Substitutions in a nanobody designed against ribosomal protein bL17

The target is the bacterial large ribosomal subunit protein bL17.

Target sequence: MRHKKDIKKLGRNKGHRKALMRNLAISLFTHEKIITTEAKAKQLRRVVERLITLGKKGDLSSIRRINSFLNNRDITRKVREIAERYNDREGGYTRIIKIGQRRGDGAKSVIITLI

Starting nanobody, numbered sequentially rather than by an antibody scheme: QVQLQESGGGLEQPGGSLRLSCATSGVFSRIINMGWYRQAPGKQRELVATFIGVSTIDYADFVEGRFTISRDNAKNTVYLQMNGLRPEDTAVYYCHAFLRPRGTSDTELYWGQGTQVTVSS

The predicted pose of the binder on its target:
């Protein structure tokens, strides 16, 4: 019998992962710091930095693209506000900080934060 | 001044169940992460399950639906219901919280003392 881990992985593809990334992004924009696994933080970084870049553009189509991903009008508005913080910056809007203090050790969790 | 207090560990047989509890005391404005890590002998500390914000839950892959995290916000308490226990689940289980204490401007990470879970082989 295959392990439940294998079944979970197979049956939880694109839709579940997208919902998780949406929820993590909402949490990061709300709290500006969260803890998650390193793997999820790296995925989240790409998502969040794209959303901030759209917020910096600020035109109607960009805002609609942000909301299309977040499905959350209040957080979409907050992304626009946060993006103003980065008008003089190109990329690098997040930082990932390892928990546990040792490089390469099994501490797979990180703090991801907006700069 | 913020403290985490864990309970519920113990010895079980394979396939058995345990329920861990962790209460957060002290004065703080909000909890951002709250949940559970574990560390087996000779291994590194790893995530088991955590709340992020109000309703987002992050489970480690090895949980495989066997564990369920829940909480009682009125008591600032998080629970871990552990079903289908296996010998490889043997570890010290640590409560953790990422929160901002009252009177501070930064979010800080707190750990409990740990509670031993042992699953006989």
């Amino acid at each position: 019998m295959r392990h439940k881990k294998d079944i979970k992985k197979l049956g939880r593809n694109k839709g579940h992962r997208k919902a998780l990334m949406r929820n993590l992004a909402i949490s990061l924009f709300t709290h500006e710091k969260i803890i998650t696994t390193e793997a999820k933080a790296k995925q989240l970084r790409r998502v969040v930095e794209r959303l901030i870049t759209l917020g910096k553009k600020g035109d109607l189509s960009s805002i609609r693209r942000i909301n299309s991903f977040l499905n959350n009008r209040d957080i979409t508005r907050k992304v626009r506000e946060i993006a103003e913080r980065y008008n003089d910056r190109e990329g690098g809007y997040t930082r990932i900080i390892k928990i546990g203090q040792r490089r390469g050790d099994g501490a797979k969790s990180v703090i991801i934060t907006l700069i | 001044q913020v403290q985490l207090q864990e309970s519920g560990g113990g010895l079980e047989q394979p396939g058995g169940s345990l329920r861990l509890s962790c209460a957060t005391s002290g004065v703080f404005s909000r909890i951002i992460n709250m949940g559970w890590y574990r560390q087996a002998p000779g291994k590194q500390r790893e995530l088991v399950a955590t709340f992020i914000g109000v309703s987002t839950i992050d489970y480690a892959d090895f949980v495989e639906g066997r564990f369920t995290i829940s909480r009682d916000n009125a008591k600032n308490t998080v629970y871990l219901q552990m079903n289908g226990l296996r010998p490889e689940d043997t570890a010290v289980y640590y409560c953790h919280a990422f929160l901002r204490p009252r009177g501070t401007s930064d979010t800080e990470l707190y750990w409990g003392q740990g509670t031993q879970v042992t699953v006989s082989s």

All structures and changes in binding described here are computational predictions that no measurement has confirmed.

The first trial places glycine instead of Thr107 in the nanobody's CDR3 and is predicted to weaken binding greatly. The threonine only grazes target Lys33, yet the variant cannot be placed reliably on the target. So small a contact hardly explains the loss, and the added flexibility of glycine may unsettle the loop. The starting design remains the incumbent, the best design so far.

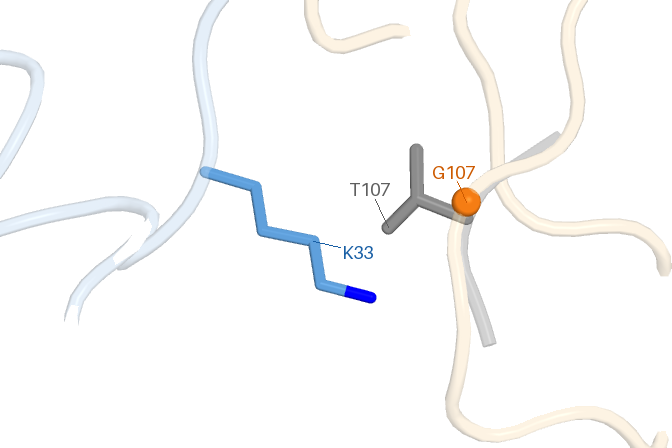
Glycine in place of Thr107 near target Lys33, with the old side chain gray, the new one orange and target residues blue. Throughout, dashed lines are the polar contacts of just the one model drawn; the text follows the consensus of the predictions, so the two can differ.

Trial 2 combines tryptophan in place of Ile57 in CDR2 with threonine in place of Phe98 in CDR3, and the calculation strongly disfavors the pair. Ile57 has no persistent contact, whereas Phe98 lies against target Lys33, Ile34, Ile35 and Ile111. The variant has no dependable binding mode. A small polar residue would cover that largely hydrophobic patch poorly, but the effects of the two substitutions cannot be separated.

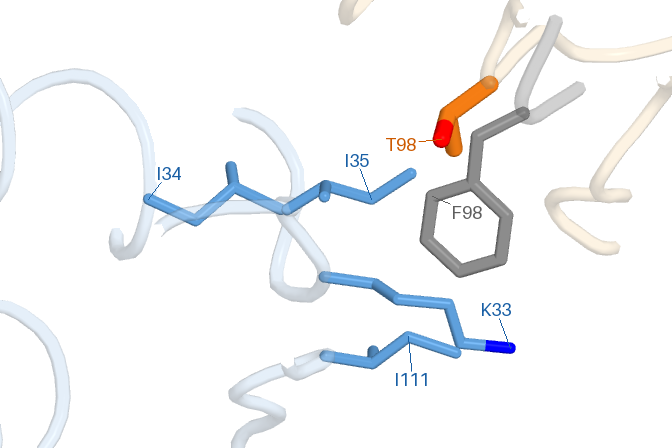
Threonine in place of Phe98, with target Lys33, Ile34, Ile35 and Ile111.

Tyrosine in place of Asp58 in CDR2, in trial 3, is predicted to diminish binding sharply. The aspartate hydrogen-bonds to target Thr36 and forms a salt bridge with target Lys40. The variant's position on the target is uncertain, plausibly because a bulky, neutral ring cannot replace that charge pairing.

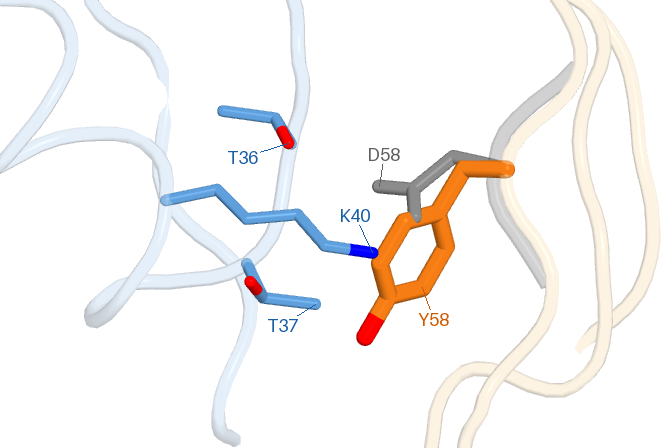
Tyrosine in place of Asp58, overlaid on the earlier design's pose, with target Thr36, Thr37 and Lys40.

In trial 4, alanine in place of Gly53 in CDR2 is predicted to be deleterious. The glycine brushes target His31, and with alanine no convincing complex emerges. The methyl group may lack room, or the loop may need a backbone conformation that suits glycine.

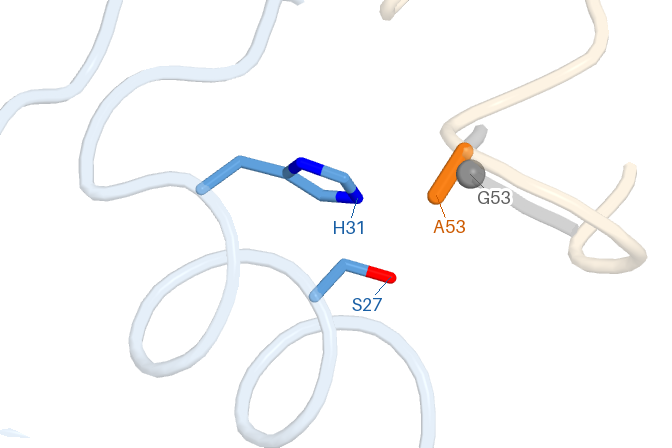
Alanine in place of Gly53, with target Ser27 and His31.

Trial 5 tests proline in place of Asn33 in CDR1, which the calculation heavily disfavors. The asparagine rests against target Ile35, a strand residue, and hydrogen-bonds to its backbone. Proline has no polar side chain for that bond and restricts the nanobody's own backbone, either of which could explain why the variant finds no well-defined placement.

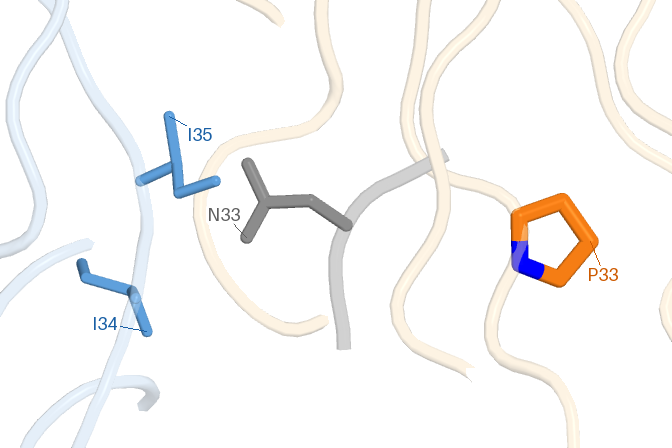
Proline in place of Asn33, overlaid on the earlier design's pose, with target Ile34 and Ile35.

Trial 6, with tyrosine in place of His96 at the base of CDR3, is predicted to strengthen binding. Both rings make only marginal contact with target Ile35, and the hydrogen bond from nanobody Asp58 to target Thr36 is lost, so the contacts do not explain the gain. This variant becomes the incumbent.

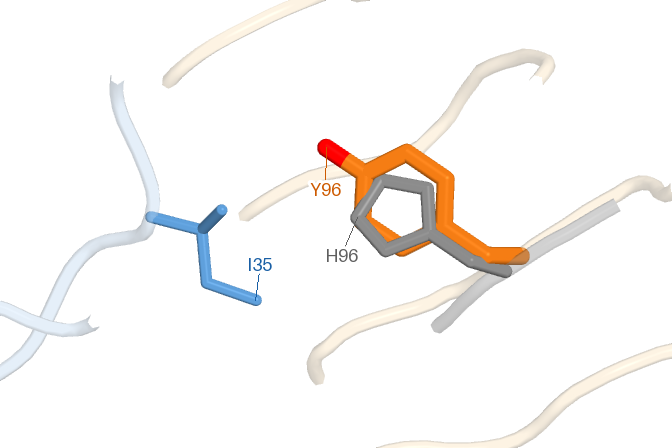
Tyrosine in place of His96, with target Ile35.

Trial 7 introduces valine in place of Ile32 and leucine in place of Met34, both in CDR1, and together they are predicted to boost binding. Valine keeps the isoleucine's contacts with target His31 and Ile34, while neither residue at nanobody position 34 engages the target consistently. Elsewhere, nanobody Asp106 regains the salt bridge with target Lys33 seen in the starting design. A subtle repositioning of the loops is possible, but neither substitution can be credited alone. Both join Tyr96 in the new incumbent.

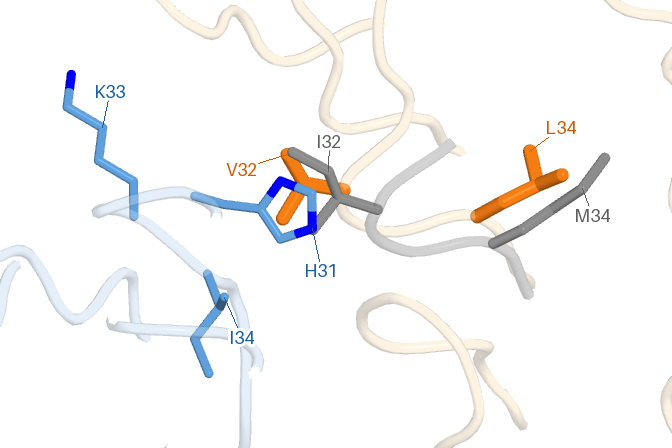
Valine in place of Ile32 and leucine in place of Met34, with target His31, Lys33 and Ile34.

Tyrosine in place of Phe98 is disfavored by the calculation in trial 8. The new ring meets the same target residues, Lys33, Ile34, Ile35 and Ile111, so no lost contact accounts for the result. The added hydroxyl may be poorly accommodated among the isoleucines, and Phe98 stays.

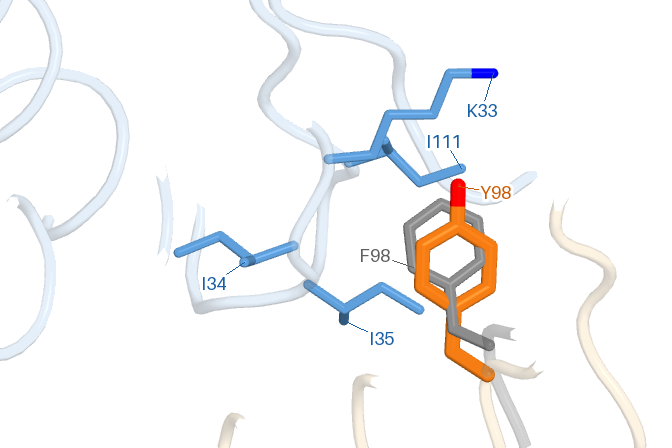
Tyrosine in place of Phe98, with target Lys33, Ile34, Ile35 and Ile111.

In trial 9, threonine in place of Ile31 in CDR1 is predicted to be neutral. Either side chain merely skims target His31, so polarity appears to matter little here. The incumbent is unchanged.

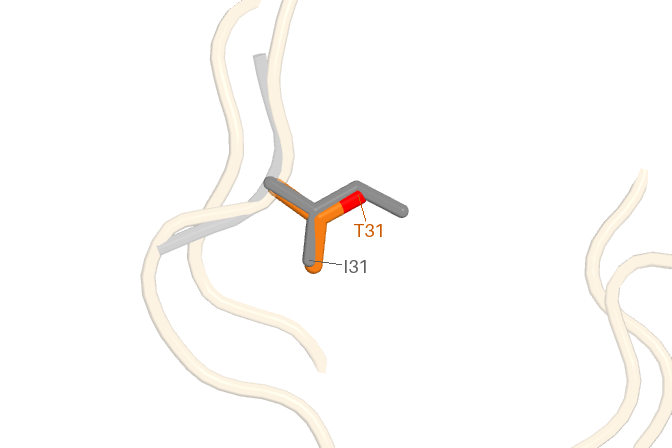
Threonine in place of Ile31, with no target residue near enough to be drawn.

Trial 10 puts aspartate in place of Phe28 in CDR1 and is predicted to be beneficial. Neither residue makes a lasting contact with the target, but other parts of the nanobody gain some. Framework Leu47 meets target Thr36, Asp58 recovers its hydrogen bond to the same threonine, and Tyr59 forms a backbone hydrogen bond with target Lys40. The effect is presumably indirect, perhaps through loop shape or a negative charge that complements this basic target. Asp28 is carried into the incumbent.

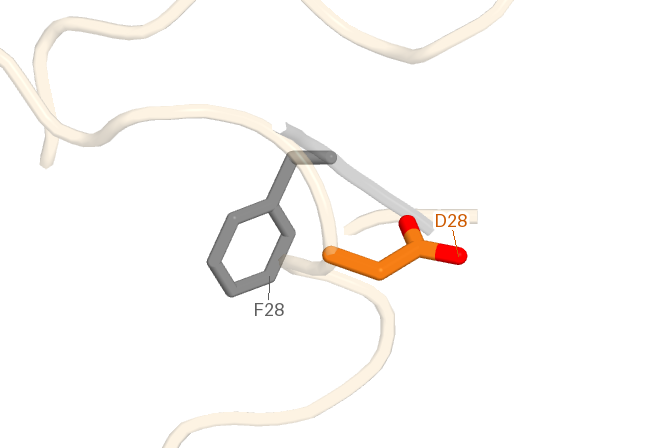
Aspartate in place of Phe28, with no target residue near enough to be drawn.

Proline in place of Val54 in CDR2, in trial 11, leaves predicted binding essentially unchanged. Neither residue holds a contact with the target, and the loop seems to tolerate the constraint. The incumbent keeps valine.

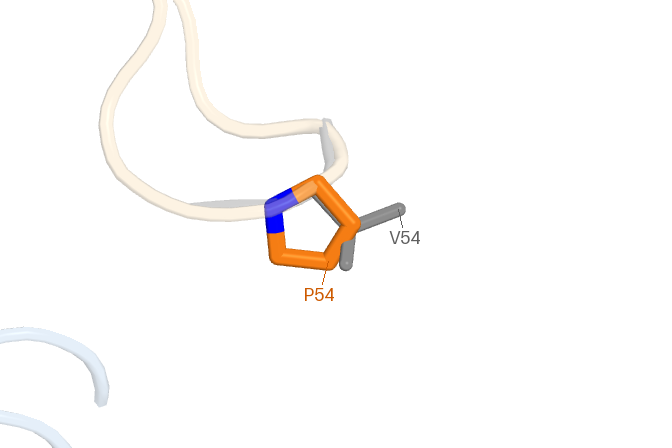
Proline in place of Val54, with no target residue near enough to be drawn.

For trial 12, serine in place of Thr104 in CDR3, the predicted effect is neutral. This conservative substitution removes one methyl group at a site with no regular target contact, and it is not retained.

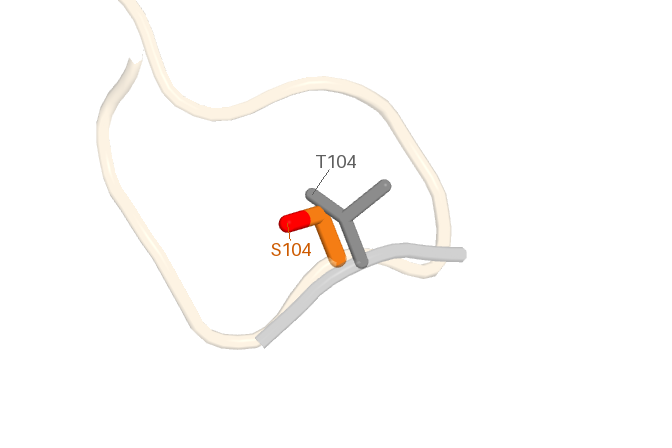
Serine in place of Thr104, with no target residue near enough to be drawn.

Trial 13 uses isoleucine in place of Arg30 in CDR1 and is neither favored nor disfavored by the calculation. Arginine lies against target His31, which the shorter isoleucine scarcely reaches, suggesting that this contact contributes little. Arg30 remains.

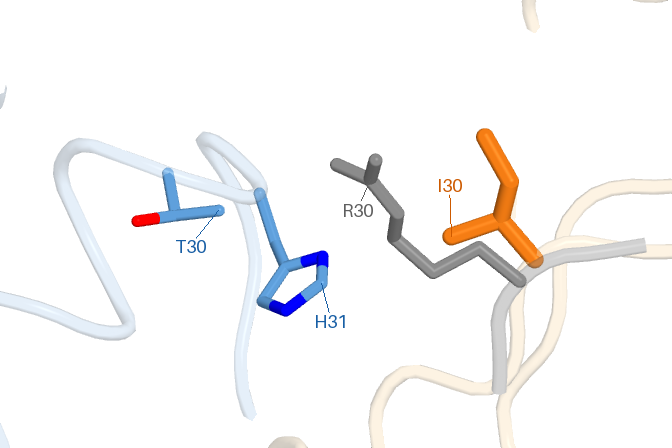
Isoleucine in place of Arg30, with target Thr30 and His31.

In trial 14, glutamate in place of Asp106 in CDR3 makes no appreciable difference to predicted binding. Both acids form the salt bridge with target Lys33, whose flexible side chain can probably adapt to either length. The incumbent retains aspartate.

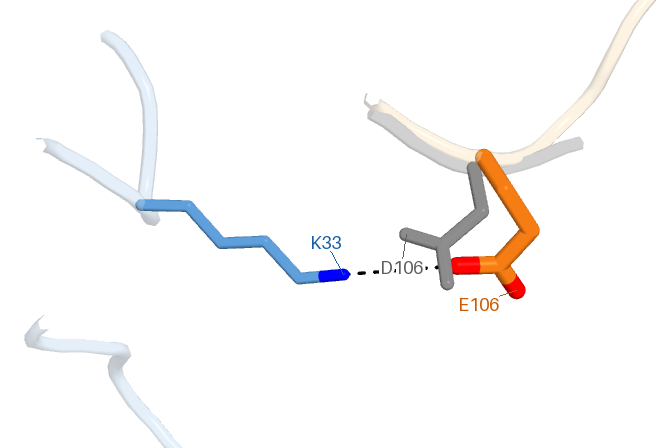
Glutamate in place of Asp106, with target Lys33.

Trial 15, with proline in place of Ile57 in CDR2, is predicted to weaken binding. Both residues have only a glancing contact with target Leu20. Nanobody Ile52 gains a contact with target Leu24, but nanobody Leu109 loses its contact with target Ile99. Proline may distort the strand next to Asp58 and shift the nanobody, so it is not adopted.

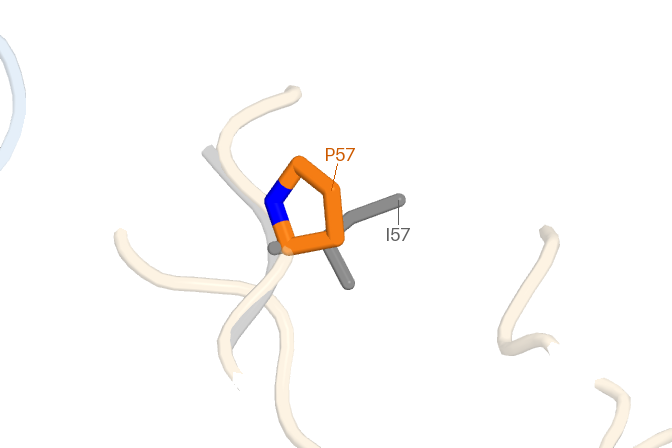
Proline in place of Ile57, with no target residue near enough to be drawn.

Methionine in place of Phe98, in trial 16, is predicted to diminish binding. It still reaches target Lys33, Ile34 and Ile35 but not Ile111, and nanobody Leu109 parts from target Ile99. New contacts, a hydrogen bond from nanobody Arg100 to the backbone of target His31 and closer contact of nanobody Thr107 with target Lys33, evidently do not compensate. Taken with the tyrosine result, this suggests that the patch prefers a broad, wholly nonpolar ring.

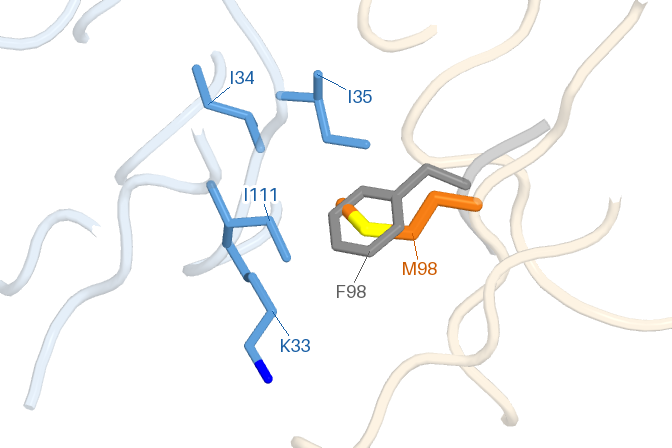
Methionine in place of Phe98, with target Lys33, Ile34, Ile35 and Ile111.

The best design overall is the incumbent from trial 10, carrying Asp28, Val32, Leu34 and Tyr96. It is predicted to bind much more strongly than the starting nanobody, and its interface is modelled with confidence.

Final sequence: QVQLQESGGGLEQPGGSLRLSCATSGVDSRIVNLGWYRQAPGKQRELVATFIGVSTIDYADFVEGRFTISRDNAKNTVYLQMNGLRPEDTAVYYCYAFLRPRGTSDTELYWGQGTQVTVSS

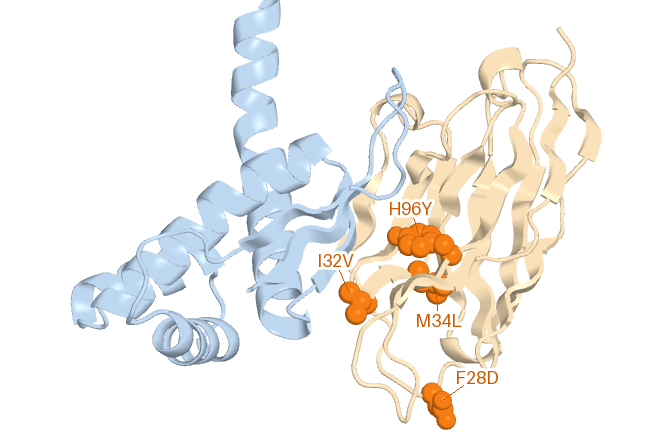
The whole final complex, with the target pale blue, the nanobody pale orange and the side chains that differ from the start as orange spheres.

The predictions favor a binder that covers the target's strand residues Lys33 to Thr36 and neighboring Ile111 with a hydrophobic center and polar anchors. On the nanobody, this means phenylalanine at 98, aliphatic side chains at 32 and 52 against target Ile34, and Asn33 bonded to the backbone of target Ile35. Acidic residues pair with the flanking lysines: Asp58 with target Lys40, and aspartate or glutamate at 106 with target Lys33. Nanobody Tyr37, Glu46, Leu47 and Leu109 extend the modelled interface, though none is tested by substitution.

The predicted gains come from Tyr96, Asp28 and the Val32–Leu34 pair, which add no direct contacts of their own, while nanobody positions 30, 31, 54 and 104 tolerate the substitutions tried. The calculations argue against tyrosine or methionine at 98, tyrosine at 58, proline at 33 or 57, alanine at 53 and glycine at 107.